# Reading the interface between a minibinder and a bacterial ABM domain

The target is a bacterial ABM domain-containing protein, and the sequence used here may be a single domain of it.

Target sequence: MTSALIARYHVVPGNAARVEDALRAMAERVKADEPACLIYNANVDPDNENLYCLYEVYTDEDAVAAHRETPHFKEFIESIIVPVLEKRERELYRQVIG

Its binding site centres on helical residues E78, S79 and V82 and the following loop of P83, V84 and L85. Around them lie V12, G14 and N15 in a loop, R18, R68 and K74 in helices, and strand residues R88 and R90. The binder is a 69-residue miniprotein that meets this site with two helices and a C-terminal tail.

Starting binder sequence: SRLESLKAQANGKKREIVMYQAQLDAAKGDKKKSAEIQAKHDKVHAQYQVLLRQFKAEAKKLGVPSDGQ

Co-folded model of the target and the binder:
């Protein structure tokens, strides 16, 4: 079942460039190495430069789980981004119309 | 609990990482000071990675989610 994931990264002020650079490298690796990730969009709140929103779509929930075990997830999300987040929110949805 | 202790320790290391990142940003252009701060940052970052790995292993052992870090 196709899954949609929304993640919100509340970045510690002063670290937005660091986070965005890591997200750019992450997105390149997702496109190259994760064919089951159908959409990987990183967005910033136009009224809050430190709030990033990831919109991601996967072929199924197994692909979502596999995404978190990739070397690039560990390198960019866990090692670089997460340490400089005040808060991280994650919501998973089943895609019913696509 | 061990999960709570590991989470608290990991959160402490995250705060130190943020502090050293701010110090590195402020020390821009001072090579010696930047190198000293970078060494401290790297040590704490390595400690954070160990705690994260331990938290994930303990959460898996107990059958609980580990994605809250």
């Amino acid at each position: 079942m196709t899954s949609a994931l929304i993640a919100r990264y509340h970045v510690v002020p002063g670290n937005a460039a660091r986070v965005e650079d890591a997200l750019r490298a992450m997105a390149e690796r997702v496109k190259a190495d994760e064919p089951a990730c159908l959409i990987y969009n990183a967005n910033v709140d136009p009224d809050n430069e430190n709030l990033y929103c990831l919109y991601e779509v996967y072929t199924d929930e197994d692909a979502v789980a596999a995404h978190r075990e990739t070397p690039h997830f560990k390198e960019f999300i866990e090692s670089i981004i997460v340490p400089v987040l005040e808060k991280r929110e994650r919501e998973l949805y089943r895609q019913v119309i696509g | 609990s061990r999960l709570e202790s590991l989470k608290a320790q990991a959160n402490g290391k995250k705060r130190e990482i943020v502090m050293y990142q701010a110090q590195l940003d402020a020390a821009k252009g001072d090579k010696k000071k930047s190198a000293e701060i970078q060494a401290k940052h790297d040590k704490v970052h390595a400690q954070y990675q160990v705690l994260l790995r331990q938290f994930k292993a303990e959460a898996k052992k107990l059958g609980v989610p580990s994605d809250g870090q």

Each round makes one replacement in the best design so far. All structures and outcomes come from computational predictions of the complex and its interface, not from measurement.

## The two helices and the tail

Round 1 tries Q21E. Of the two, the starting design and the variant, the better predicted binder is the starting design. In helix 1, binder Q21 lies against target R18 and hydrogen bonds to it. Glutamate might seem a natural partner for arginine, but the variant cannot be placed reliably on the target, so there are no contacts to explain the loss.

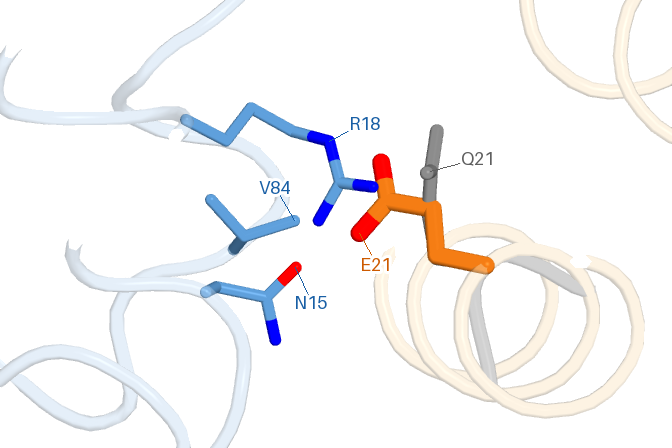
Q21E laid onto the earlier design's pose, with the old side chain gray, the new one orange, and target N15, R18 and V84 blue. Each close-up shows one of several predicted models, with close polar atoms joined by dashes; the text goes by what most predictions agree on, which may be fewer bonds.

Round 2 evaluates Y48W, which neither helps nor hurts predicted binding. In helix 2, binder Y48 rests on target P83, and the larger tryptophan also reaches target E78 and V82. Binder K14 gains a hydrogen bond to the backbone of target L85, but binder Q49, L52 and D67 lose contacts with target S79, E78 and R88, respectively. The gains and losses may cancel, and Y48 stays.

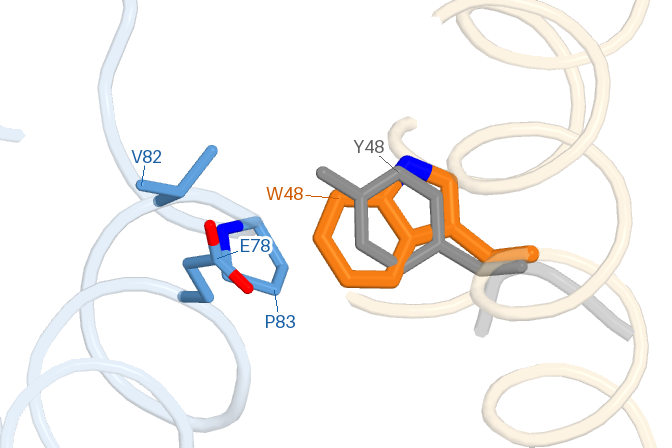
Y48W with target E78, V82 and P83.

Round 3 brings Q69I, and the modelled variant binds far more favorably than the starting design. At the tip of the binder's tail, either residue hydrogen bonds to target R88 through its own backbone. Binder Q49 gains a hydrogen bond to target S79, while binder D67 loses its backbone bond to target R88. The branched isoleucine may favor a useful tail conformation, though the contacts hardly explain so large a gain. Q69I is carried forward.

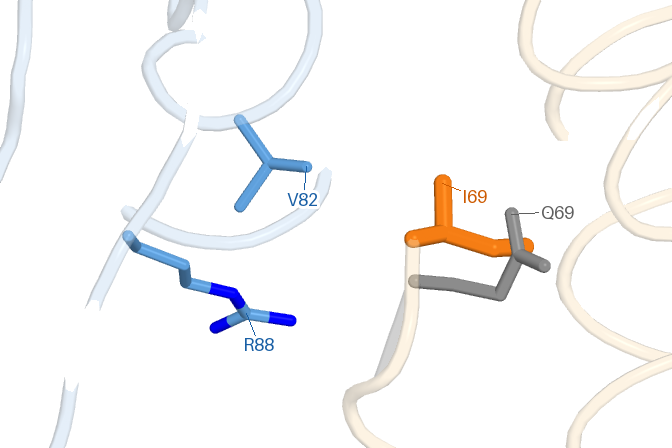
Q69I with target V82 and R88.

## Helix 1 against target P83 and R18

Round 4 sets K14A against the best design so far, and the design with lysine is by far the better predicted binder. Binder K14 lies along target V82 and P83 and donates a hydrogen bond to the V82 backbone. Alanine has neither the reach nor the donor group, which may be why the variant has no dependable pose.

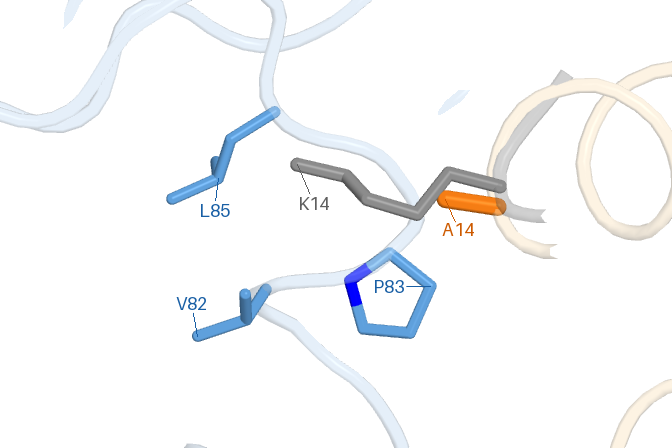
K14A with target V82, P83 and L85.

Round 5 evaluates K14L, which greatly hurts predicted binding. Leucine offers more nonpolar surface than alanine for target V82 and P83, yet the binder's placement is again uncertain. Hydrocarbon alone seems unable to stand in for lysine, whose amino tip bonds to the target backbone.

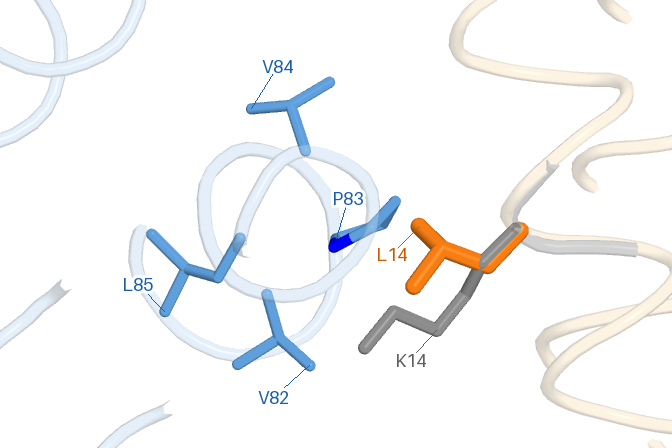
K14L laid onto the earlier design's pose, with target V82, P83, V84 and L85.

Round 6 introduces Q21L, and in the modelled complex it binds more favorably than the best design so far. Leucine gives up the hydrogen bond to target R18 but still leans against that residue, and binder Q49 loses its hydrogen bond to target S79. Arginine has a nonpolar stem beneath its charged tip, and covering it may be worth more than an exposed hydrogen bond that competes with water. Q21L is kept alongside Q69I.

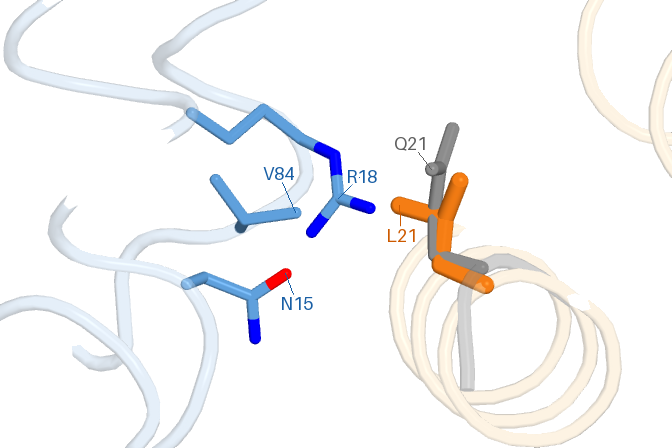
Q21L with target N15, R18 and V84.

Round 7 tries K14R, and the best design so far is predicted to be much the better binder of the pair. Like lysine in this design, arginine touches target P83 and hydrogen bonds to the backbone of target V82 and L85. What disappears is a salt bridge elsewhere, between binder D67 and target R68. The broader arginine tip may fit less well, but the local contacts do not explain the drop.

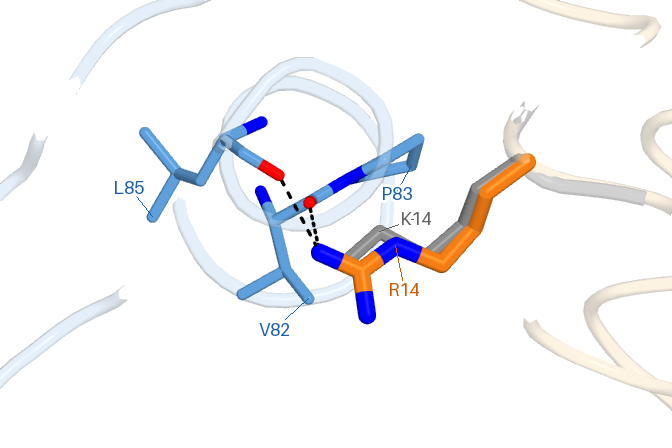
K14R with target V82, P83 and L85.

## Around target E78 and the valine patch

Round 8 evaluates K56R, which hurts predicted binding. In helix 2, binder K56 forms a salt bridge with target E78. Arginine keeps the bridge and presses against E78, but also brings its positive charge near target R88, while binder L52 loses touch with E78. Repulsion and disturbed packing could both contribute.

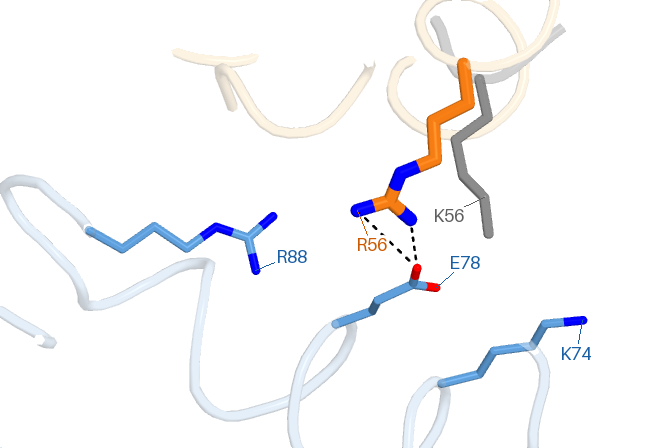
K56R with target K74, E78 and R88.

Round 9 brings K56W, modelled to bind far less favorably than the best design so far. Tryptophan only grazes target E78 and, being uncharged, cannot replace lysine's salt bridge. Its large ring apparently finds nothing to compensate.

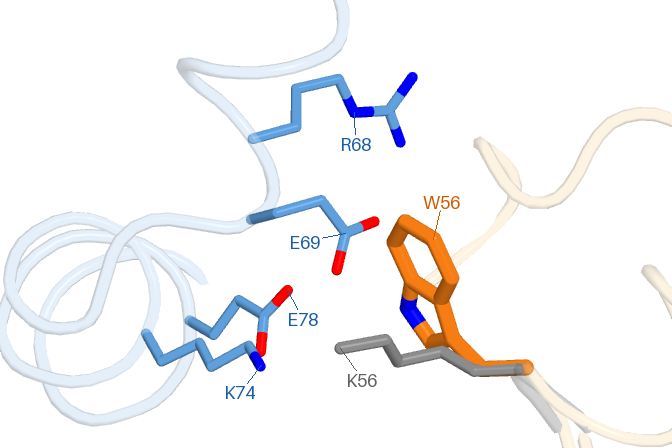
K56W with target R68, E69, K74 and E78.

Round 10 compares V18K with the best design so far, and the predictions strongly prefer the design with valine. In helix 1, binder V18 nestles against target V12 and V84, whereas the lysine variant yields no trustworthy placement. A likely reason is the cost of taking a charged group out of water and setting it against a nonpolar patch.

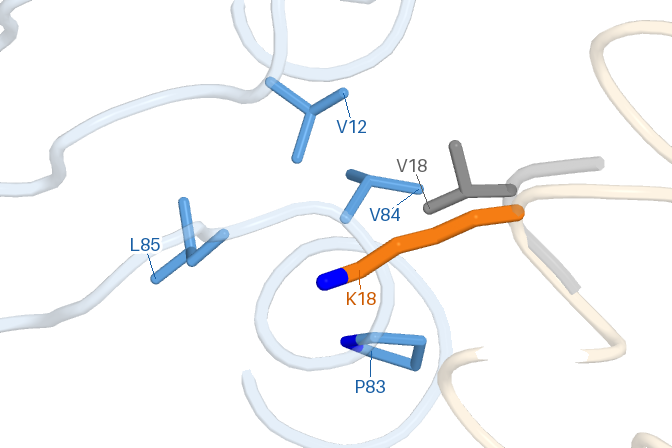
V18K with target V12, P83, V84 and L85.

Round 11 evaluates R53E, which helps predicted binding. Binder R53, in helix 2, has no lasting contact with the target. The new glutamate sits near target E78, where like charges should repel, yet binder Y48 gains a hydrogen bond to the E78 backbone. The benefit may therefore be indirect, perhaps through a small shift in how the helix sits. R53E joins Q21L/Q69I.

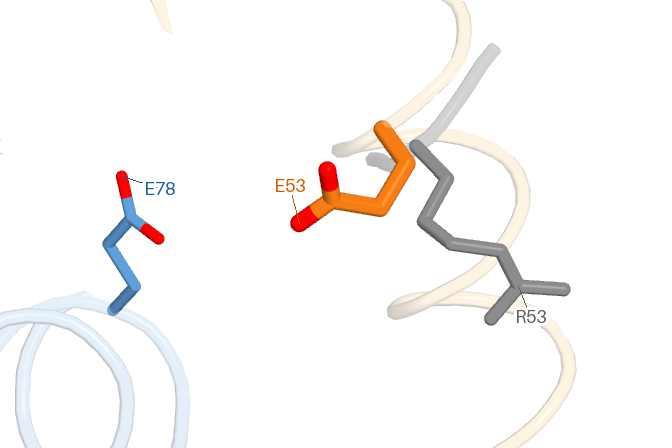
R53E with target E78.

## Backbone hydrogen bonds at helix 1 and the tail

Round 12 introduces K14M, and the computed complex shows far less favorable binding than with the best design so far. Binder K14 covers target V82 and P83 and bonds to the backbone of V82 and L85, while the variant's pose is unresolved. Methionine is also long and flexible, so the missing amino group is the likely problem.

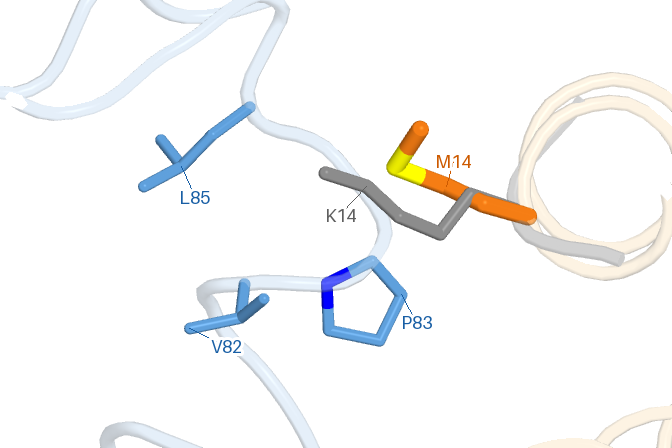
K14M laid onto the earlier design's pose, with target V82, P83 and L85.

Round 13 tries K14L again, now with Q21L/R53E present. Of the two, the best design so far is the better predicted binder by a wide margin. Leucine cannot supply lysine's hydrogen bonds to target V82 and L85, and once more no reliable pose emerges.

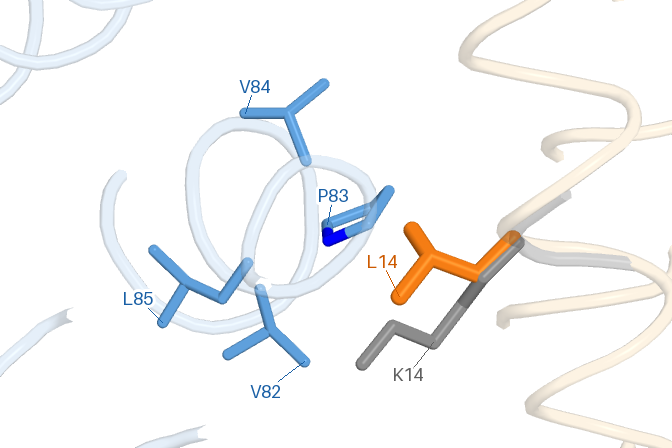
K14L overlaid on the earlier design's pose, beside target V82, P83, V84 and L85.

Round 14 evaluates S66Y, which sharply hurts predicted binding. In the tail, binder S66 only brushes target R68, whereas Y66 hydrogen bonds to it through the binder's backbone. Meanwhile, the backbone bond to target R88 passes from binder I69 to D67. The bulky ring may push the tail into a poorer arrangement, so a new hydrogen bond is not enough to judge a replacement by.

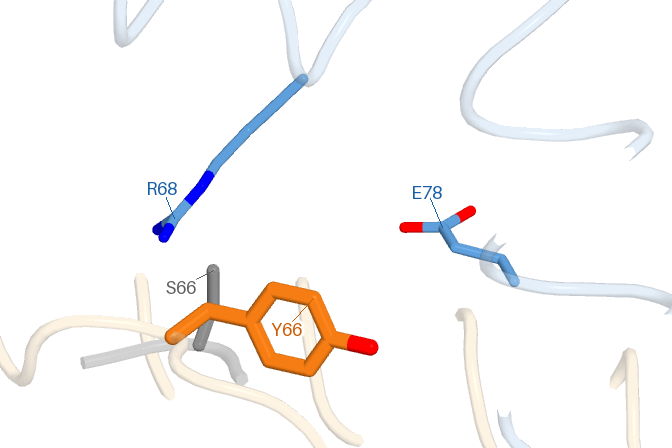
S66Y with target R68 and E78.

## The nonpolar face of helix 1

Round 15 brings V18W, which is predicted to bind less favorably than the best design so far. Tryptophan keeps valine's contacts with target V12 and V84, reaches target E86 and hydrogen bonds to the backbone of target P83. However, binder I17 leaves P83, and binder H45 and Y48 lose hydrogen bonds to target S79 and the E78 backbone, respectively. The ring seems to gain its contacts at the expense of the wider fit.

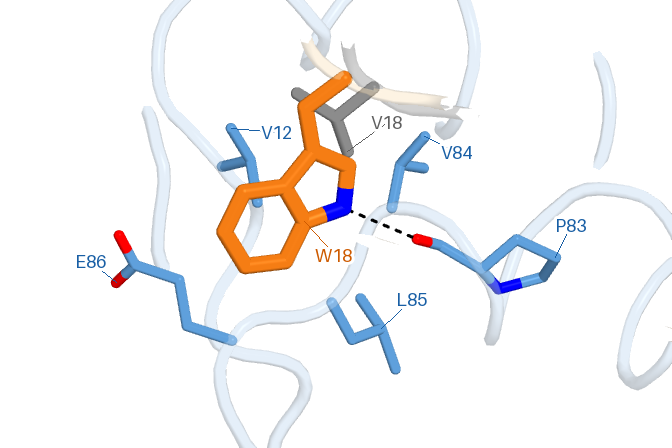
V18W with target V12, P83, V84, L85 and E86.

Round 16 sets L21M against the best design so far, and the leucine design is the better predicted binder. Both side chains rest against target R18, but with methionine, binder H45 loses a hydrogen bond to target S79. Methionine also has more flexibility to give up on binding, which may count against it.

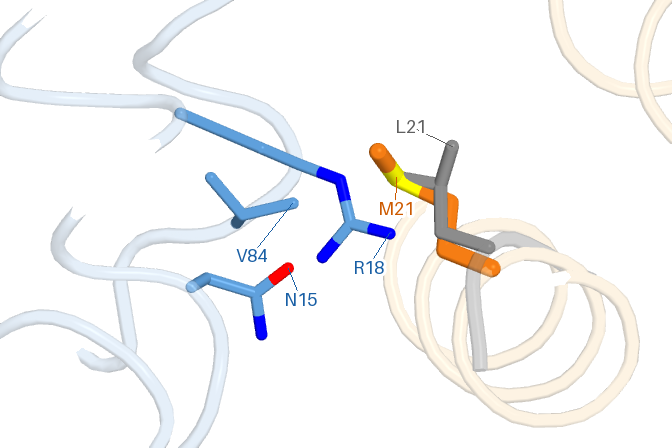
L21M with target N15, R18 and V84.

## Helix 2 along target E78

Round 17 evaluates L52K, which badly hurts predicted binding. Lysine touches target E78 as leucine does, but forms no salt bridge with it. Binder H45 and Y48 lose hydrogen bonds to target S79 and the E78 backbone, and binder K56 no longer lies snugly against E78. An unpaired charge here probably unsettles its neighbours.

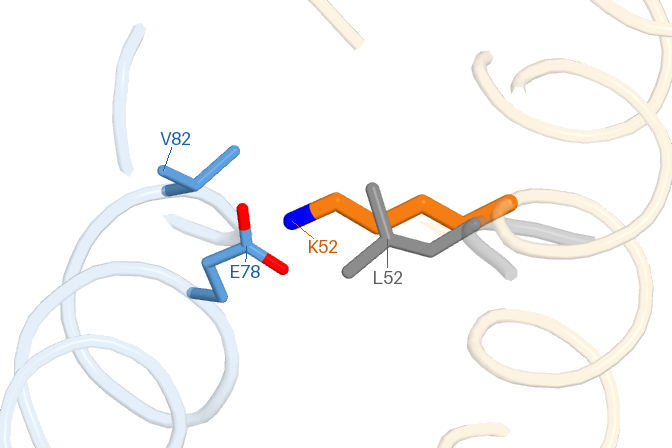
L52K with target E78 and V82.

Round 18 introduces Y48H, modelled to bind about as favorably as the best design so far. Histidine keeps the contact with target P83 but drops tyrosine's hydrogen bond to the backbone of target E78, which binder Q49 picks up. Binder K14 also loses its bond to the backbone of target V82. Together with round 2, this suggests that several kinds of ring can cover P83. Y48 stays.

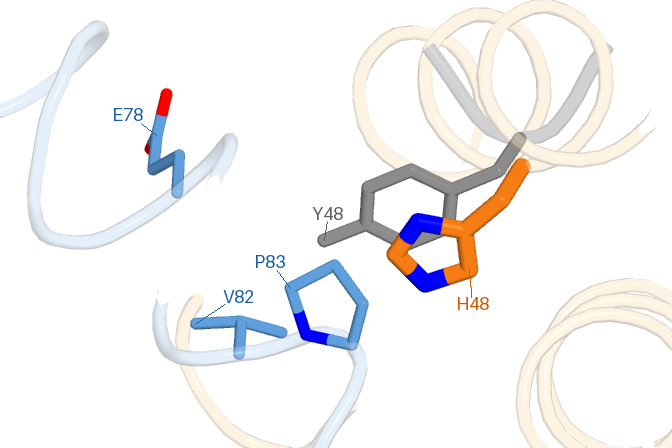
Y48H with target E78, V82 and P83.

Round 19 tries K56R with R53E now in place, and the best design so far is much the better predicted binder of the two. Arginine keeps lysine's contacts with target E78 and adds a salt bridge to target E69, and binder E53 is no longer close to E78. Against that, its charge approaches target K74, and binder K14 loses its bond to the backbone of target V82. As in round 8, arginine may pay for reaching toward a positive neighbour.

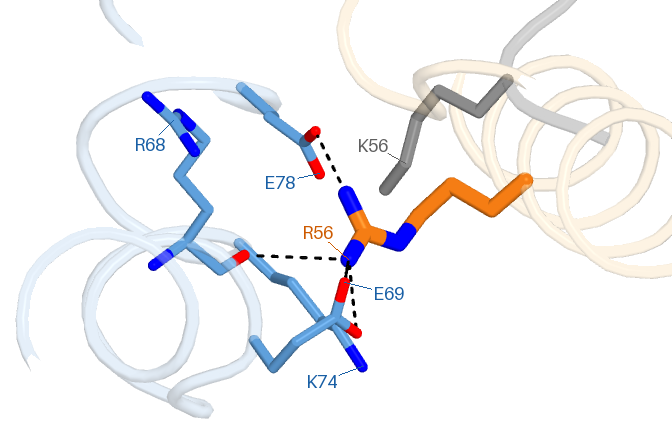
K56R with target R68, E69, K74 and E78.

## The whole interface

The best design overall is Q21L/R53E/Q69I. It is predicted to bind far better than the start, and its interface is modelled with confidence.

Final binder sequence: SRLESLKAQANGKKREIVMYLAQLDAAKGDKKKSAEIQAKHDKVHAQYQVLLEQFKAEAKKLGVPSDGI

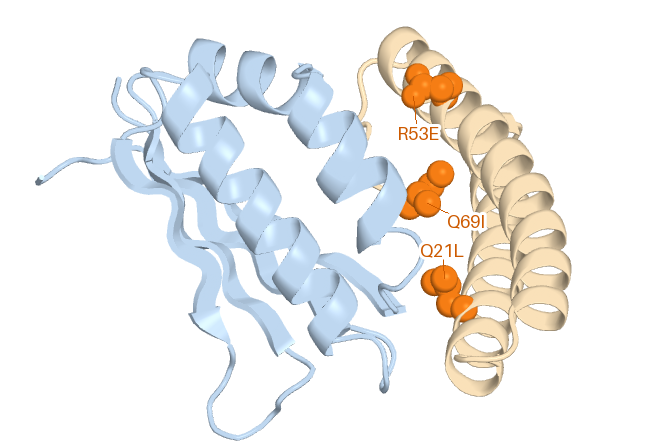
The final complex, with the target pale blue, the binder pale orange and the Q21L/R53E/Q69I side chains as orange spheres.

On binder helix 1, the predictions favor lysine at 14 to bond to the backbone of target V82 and L85, a compact nonpolar valine at 18 against target V12 and V84, and leucine at 21 against target R18. On helix 2, they favor leucine at 52 and lysine at 56 beside target E78, prefer glutamate to arginine at 53, and accept tyrosine, tryptophan or histidine at 48. In the tail, they favor serine over tyrosine at 66, and isoleucine at 69 with its backbone bonded to target R88. Binder I17, D25, H45, Q49 and D67 also carry contacts, though their preferences are untested.

The predictions argue against replacing binder K14 or K56, even with arginine, against putting charge at 18, 21 or 52, and against bulky rings at 18 or 66. They tend to disfavor a side chain that gains contacts of its own while loosening the rest of the interface.